The target is a PIN-like domain-containing protein from Thiothrix, and the sequence used here may represent just one of its domains.

Target sequence: METPKRTNYILVDFENTQAIDLALIKNKPVVVILLIGEKQKHLPVTLVRQLLEFPDKVRLIESAGSGKNALDFILACQVGQLSQQDPAGFYHIVSKDKGFDPLVAHLKQQKIFAARHDAFAQIPLFVDQRTVSSNDKIQLLTEYFTKHAKNRPAKRTSLIAYINAVFAKQLPESEVLGLVQVLEQRKLITFNNHDKVSYCL

Its site is approached by a nanobody (VHH), whose starting sequence is: QVQLVESGGGLVQPGRSLRLSCAASGYTLSGNLIAWYRQAPGKQRELVASIYDEDFTQYADSVKGRFTISRDNGKNTVYLQMNSLKPEDTAVYYCNVEGRDYWGQGTQVTVSS

Computed backbone of the complex, before any changes:
């Protein structure tokens, strides 16, 4: 049963912010709009390759004109048009230019979610705070379970003891229990009615 | 290790109020779009309310004027104040960080006379 997902519209001031990794948008409910200034004649090959991977999620818009703030006006127009069509969207402006902050404030007054970010990778949708701290531990546990298939813990209590031992009993109990929860949430393990562990590595 | 724990549900009569809480550990809610969803028996999960900042909120039409979403960054917690409850508000309520698959167990709200 699929949960409705809010579309995140990401408008990139490419003249201001060229460090863009479109791999971050994979499997995310996003539309990326790259606003390219009139004098931008070249795109990195890596960016072009990524554009070809996401043809339904990424749009290029060239600024017509070279005025002082031509790209800024085009960006604002795009936000206005898109937010009329999708008022429930979340509008992200990627630019170090704080001159966009009044646009964000205006959208807030209209009850349209909006934020400005200094860099593409700083959009909270792309930041996974959980995986920075625990991914290495989950990967290590998965590798141990895979390499030692005949010695896997059979029950919840022995799994907890096993994880404690893997980390030399240096983890607090709440963190060990949290790792068990993440393993189960990712469907790497399951428990039956008698707390017997099954592995789906 | 991310945990989202919903609480505050219960059985109440129509017209009464409940306050739901969503406490997060292992994840900072500040700076993220947080939403309450609900799922009634036999229905799809639906969006109820969203909050991005202290005063940057959106609501489903069916709950506007009755429900208020808020947050306490010091407690890493988001709240849903539900006033003037109706039988059609009966559902399991979940909190979620938008764009993430972090869901708690939910909290049951039952509104019946």
């Amino acid at each position: 049963m699929e949960t409705p997902k809010r579309t995140n519209y990401i408008l990139v001031d490419f003249e201001n912010t060229q460090a863009i990794d479109l791999a971050l948008i994979k499997n995310k409910p996003v539309v990326v709009i790259l606003l390219i200034g009139e004098k931008q004649k070249h795109l990195p090959v890596t960016l072009v390759r990524q554009l070809l991977e996401f043809p339904d999620k990424v749009r290029l818009i060239e600024s017509a004109g070279s005025g002082k703030n031509a790209l800024d006006f085009i960006l604002a127009c795009q936000v206005g048009q898109l937010s009329q069509q999708d008022p429930a969207g979340f509008y992200h402006i990627v630019s170090k230019d704080k001159g966009f902050d009044p646009l964000v404030a205006h959208l807030k007054q209209q009850k349209i979610f909006a934020a400005r970010h200094d860099a593409f990778a700083q959009i909270p949708l792309f930041v996974d705070q959980r995986t920075v701290s625990s991914n290495d531990k989950i990967q290590l546990l998965t590798e141990y379970f895979t390499k030692h298939a005949k010695n896997r813990p059979a029950k919840r209590t022995s799994l907890i003891a096993y994880i404690n031992a893997v980390f030399a009993k240096q983890l607090p109990e709440s963190e060990v229990l949290g790792l068990v929860q993440v393993l189960e949430q990712r469907k790497l393990i399951t428990f039956n009615n008698h707390d017997k562990v099954s592995y789906c590595l | 290790q991310v945990q989202l724990v919903e609480s505050g549900g219960g059985l109440v009569q129509p017209g009464r109020s409940l306050r739901l809480s969503c406490a997060a550990s292992g994840y900072t809610l500040s700076g993220n779009l947080i939403a309450w969803y609900r799922q009634a028996p036999g229905k799809q999960r639906e969006l109820v309310a969203s909050i991005y900042d202290e005063d940057f909120t959106q609501y489903a039409d069916s709950v506007k004027g009755r429900f208020t979403i808020s947050r306490d960054n010091g407690k890493n917690t988001v709240y849903l104040q539900m006033n003037s409850l109706k039988p059609e508000d009966t559902a399991v309520y979940y909190c979620n960080v938008e764009g993430r698959d972090y869901w708690g167990q939910g909290t049951q709200v039952t509104v019946s006379s």

Residues are numbered sequentially along each chain, not by an antibody scheme. The site centers on the target's strand residues F90 and F113, flanked by the basic R6 and K108 and by a stretch running from P124 to R130. At the start, binder L33 and Y52 rest against the two aromatic rings, while binder S50, Q58 and E98 make polar contacts with target R6. All structures and changes in binding described here are computational predictions rather than experimental observations.

The first variant carries G99->L in CDR3, where the glycine only grazes target K28 and L125. The mutation yields a binder predicted to grip the target less firmly than the starting design. No reliable pose emerges, so the cause is uncertain, though the loop may need glycine's small size or backbone freedom. Glycine stays.

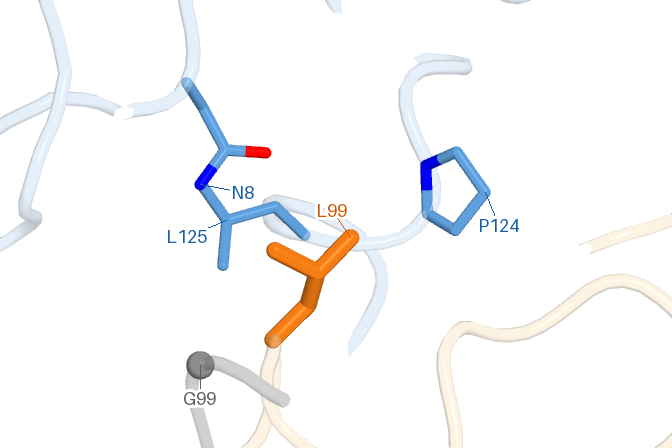
G99->L is laid onto the earlier pose near target N8, P124 and L125, with the old side chain gray, the new one orange and target residues blue. Only one of the repeated predictions is pictured each time, with dashes for its possible hydrogen bonds; the description keeps to bonds found in a majority of the models.

S30->I alters a CDR1 serine that has no lasting contact with the target. In this variant, predicted recognition improves over the starting design. The isoleucine lies against target Y144, Y162, A165 and V166. Nearby, binder T28 gives up its backbone hydrogen bond to target Q129, but now packs with Q129 and V166 and bonds to the backbone of A165. A side chain longer than serine, with more nonpolar surface, may suit this largely hydrophobic patch. The variant becomes the working design.

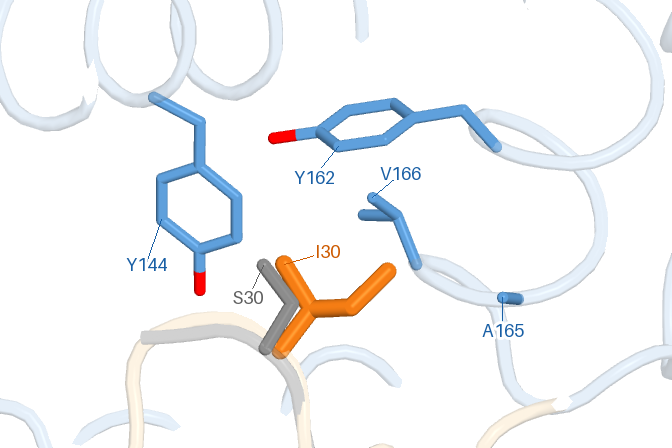
S30->I is shown with target Y144, Y162, A165 and V166, the old binder laid onto the new pose.

In CDR2, S50->Q replaces a serine that hydrogen-bonds to target R6 and sits against F113. The computed effect on binding is strongly detrimental. The variant cannot be placed on the target with confidence, but a plausible reading is that glutamine is too long for the space beside these two residues. Serine is retained.

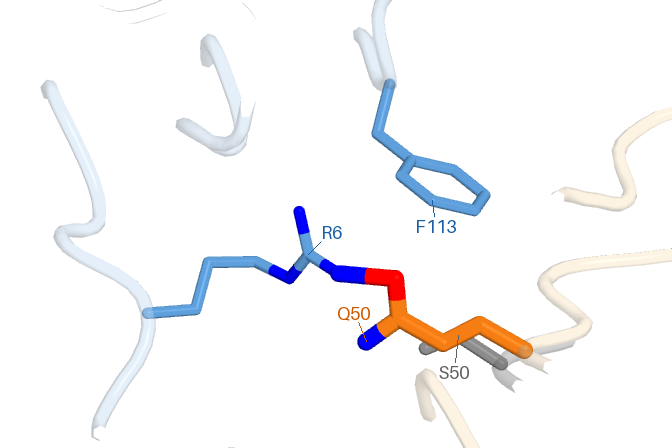
S50->Q is shown beside target R6 and F113.

Y27->I changes a CDR1 tyrosine that, in the working design, lightly brushes target P124, V127, Q129, R130 and A168. Carrying it, the binder is expected to bind worse than the working design. Isoleucine keeps only a faint contact with A168, and hydrogen bonds disappear from binder D53 to target N151 and from binder R100 to the backbone of target L125. The ring may help to position the surrounding loops, and it is kept.

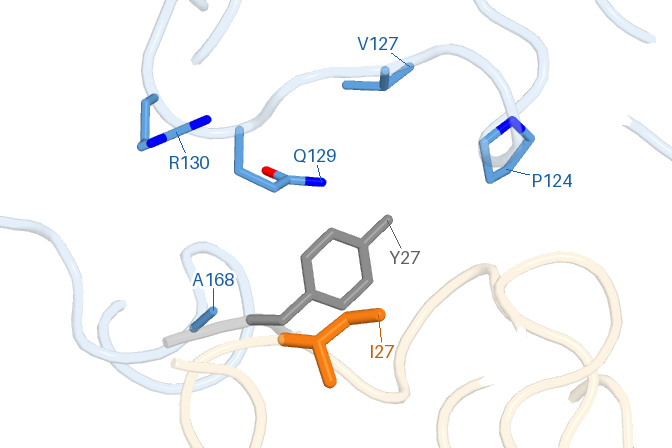
Y27->I is shown among target P124, V127, Q129, R130 and A168.

Y27->T puts a small polar residue in place of the same lightly touching tyrosine. If it is introduced, the predicted verdict for binding is impairment. Threonine likewise just reaches target A168, and binder R100 again loses its bond to the target's L125 backbone. Since both a nonpolar and a polar replacement fall short, the likely issue is their shorter, branched shape. Tyrosine remains.

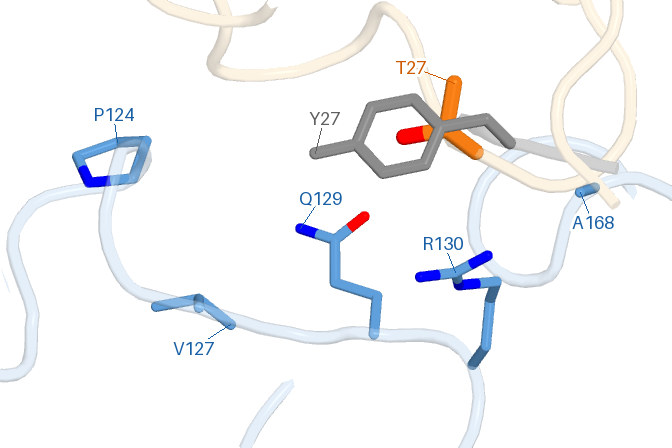
Y27->T is shown with target P124, V127, Q129, R130 and A168.

F56->Q exchanges a CDR2 phenylalanine that leans on target K108, I112 and F113. The resulting binder is modelled to grip the target far more firmly than the working design. Glutamine still lies along K108 and F113 and adds a hydrogen bond to the backbone of target A114, which a phenyl ring cannot offer. That bond probably contributes to the gain, which comes even though binder D53 loses its hydrogen bond to target N151 and binder D55 its salt bridge with K108. Q56 joins I30 in the working design.

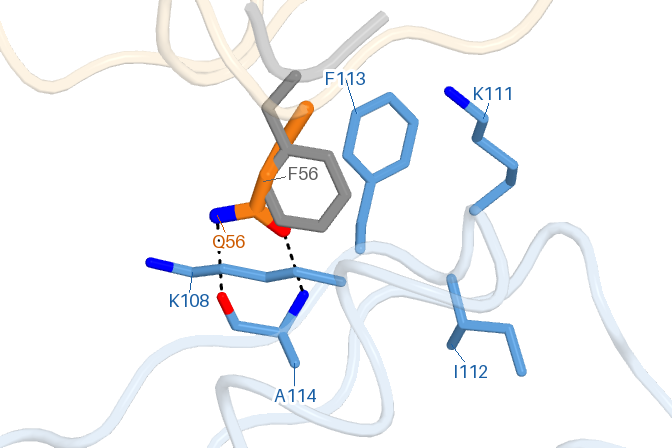
F56->Q is shown against target K108, K111, I112, F113 and A114.

T28->D affects the CDR1 threonine that packs with target Q129 and V166 and hydrogen-bonds to the backbone of A165 and V166. Predicted recognition is poorer in this variant than in the working design. Aspartate finds no stable partner, and binder I30 comes away from target Y144, A165 and V166. Lacking threonine's hydroxyl donor and methyl group, the carboxylate probably cannot hold this part of the loop in place. The mutation is dropped.

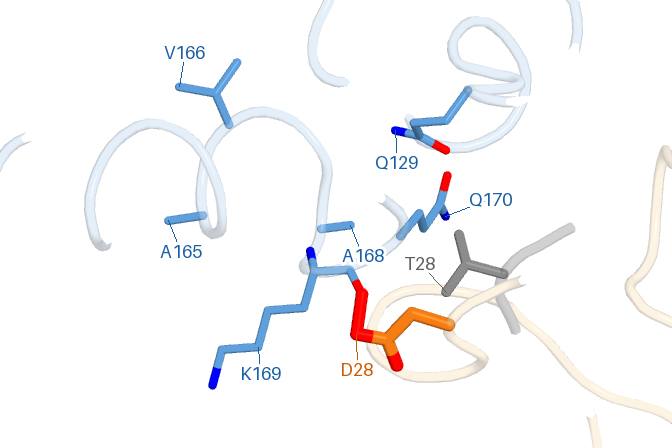
T28->D is shown near target Q129, A165, V166 and A168.

R100->L removes a CDR3 arginine that hydrogen-bonds to the backbone of target V127. Its computed effect on binding is about neutral. Leucine makes no persistent contact, which suggests that the arginine's bond adds little on balance, perhaps because water can replace it. The working design keeps R100.

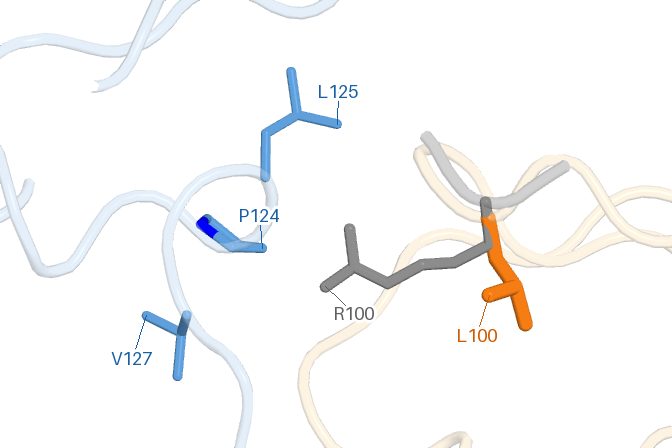
R100->L is shown with target P124, L125 and V127.

S50->D returns to the serine that bonds to target R6 and touches F113. With this mutation, the binder is predicted to bind much like the working design. Aspartate forms a salt bridge with R6 and still meets F113, while binder L33 loses its contact with R6. Being shorter than glutamine, it seems to fit, but the cost of partly burying a charge may cancel the benefit of the ion pair. It is not carried forward.

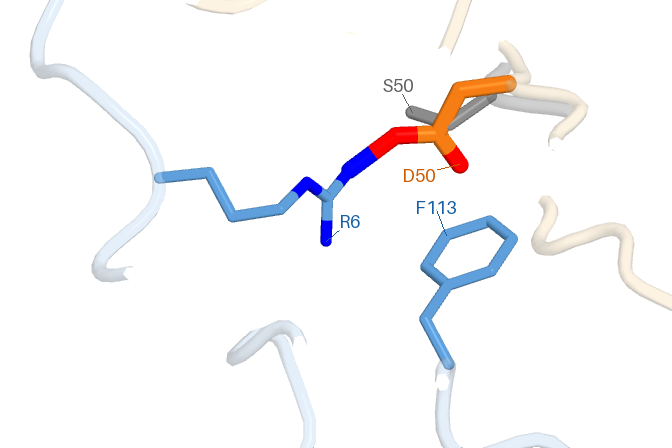
S50->D is shown next to target R6 and F113.

I30->R replaces the isoleucine that rests on target Y144, Y162, A165 and V166 and bonds through its own backbone to Y144. If it is introduced, the modelled verdict is essentially no change. Arginine merely skims target Q129, binder T28 loses contacts with Q129, A165 and V166, and binder V2 gains one with target R130. These contacts do not readily explain the tie, which suggests that isoleucine's packing is only one workable arrangement for this loop. I30 stays.

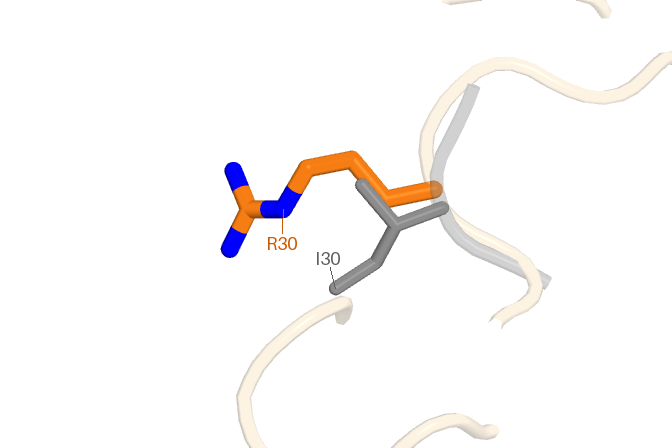
I30->R is shown with the old binder laid onto the new pose and no target residue near enough to draw.

Y52->R changes the CDR2 tyrosine that lies against target F90, F113, A115 and H148. It yields a binder expected to hold the target far less firmly than the working design. Arginine reaches F90 and F113 but not A115 or H148. Binder Q56 also loses its bond to the target's A114 backbone, and binder I30 its contact with target A165. A broad ring probably suits this aromatic surface better than a flexible cation does, so tyrosine is retained.

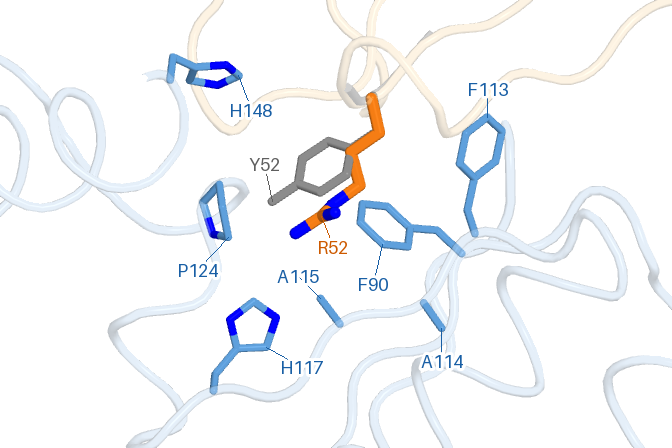
Y52->R is shown with target F90, F113, A114, A115 and H148.

G31->R adds a side chain to a CDR1 glycine that is in only marginal contact with target P124, Y144 and H148. Predicted recognition is roughly equal to that of the working design. Arginine packs with target L140 and forms a salt bridge with E143, and binder N73 meets target Y144. However, binder T28 and I30 both let go of target A165, so gains and losses appear to offset each other. Glycine is kept.

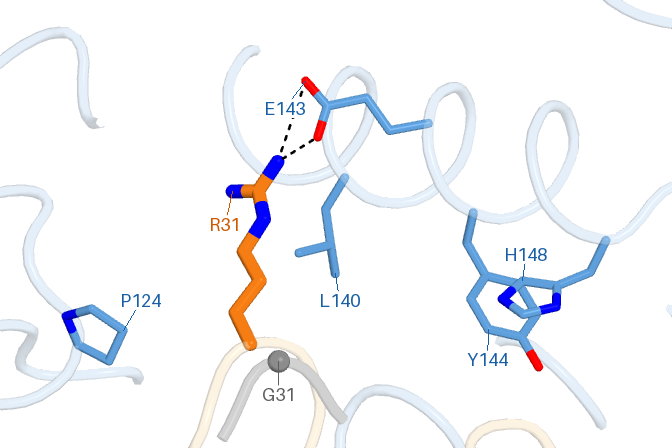
G31->R is shown among target P124, L140, E143, Y144 and H148.

N32->W enlarges the next CDR1 residue, an asparagine that scarcely reaches target P124 and Q129. The predicted effect on binding is detrimental. Tryptophan does pack against target P124, V127 and Q129, but binder T28 loses its bond to the target's A165 backbone and binder I30 leaves A165 and V166. The bulky ring probably makes its contacts by unsettling the rest of the loop, and it is not adopted.

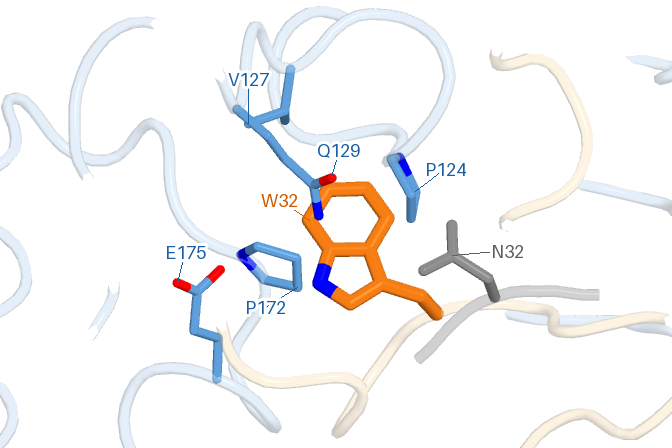
N32->W is shown near target P124, V127 and Q129.

S50->Y places an aromatic ring where serine contacts target R6 and F113. Carrying it, the binder is computed to bind far worse than the working design. Tyrosine touches both residues, but binder Y52 comes off F113, binder Q58 loses its bond to the backbone of target P87, and binder E98 loses its salt bridge with R6. Together with the glutamine and aspartate results, this points to a size limit at position 50. Serine again stays.

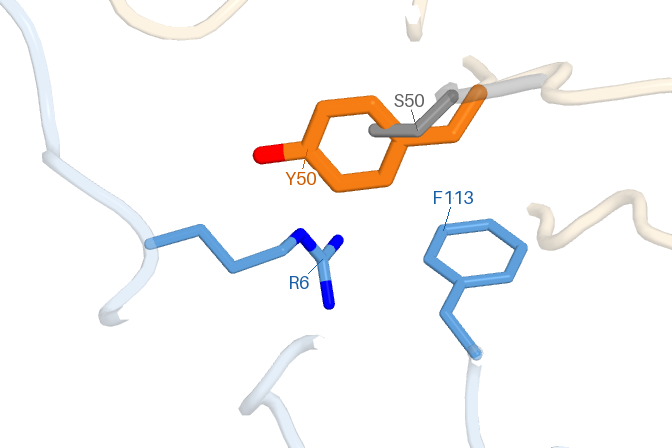
S50->Y is shown alongside target R6 and F113.

D53->Y replaces a CDR2 aspartate that has only glancing contact with target K108 and H148. If it is introduced, the predicted verdict is improvement over the working design. Tyrosine lies against target K147 and H148. The histidine also gains a hydrogen bond with the backbone of binder G31 and a contact with binder E54, while binder D55 recovers its salt bridge with target K108. The ring probably gives the lysine chain and the histidine a surface to rest on, helping its neighbors settle. This mutation is kept.

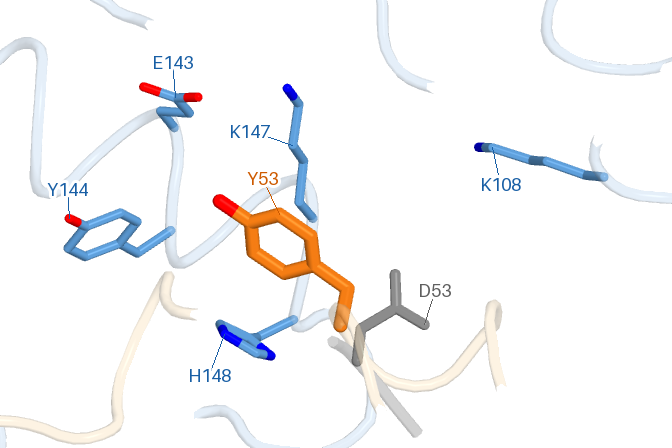
D53->Y is shown with target K108, E143, Y144, K147 and H148.

The best design overall combines S30->I, F56->Q and D53->Y. It has a confidently modelled interface and is predicted to bind far better than the starting nanobody.

Final sequence: QVQLVESGGGLVQPGRSLRLSCAASGYTLIGNLIAWYRQAPGKQRELVASIYYEDQTQYADSVKGRFTISRDNGKNTVYLQMNSLKPEDTAVYYCNVEGRDYWGQGTQVTVSS

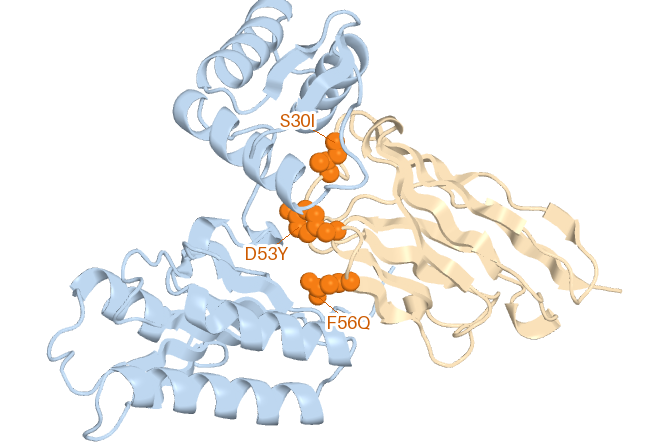
The final complex is shown with the target pale blue, the binder pale orange and the side chains that differ from the start as orange spheres.

Against this target, the predictions favor an interface built largely on CDR2. They call for an aromatic ring at binder position 52 over target F90 and F113, another at 53 against target K147 and H148, and a polar amide at 56 that can reach the target's A114 backbone. Binder position 50 is best kept small, as serine or aspartate, leaving room for binder Q58 and E98 around target R6. In CDR1, they favor tyrosine at 27, threonine at 28 to engage the target backbone at A165, and isoleucine over serine at 30, although arginine does about as well there.

The changes to avoid, by the same predictions, are long or bulky side chains at binder positions 32, 50 and 99, a carboxylate at 28, and loss of the rings at 27 and 52. New salt bridges from positions 31 and 50 bring no clear predicted gain, so each added contact has to be weighed against those its neighbors lose.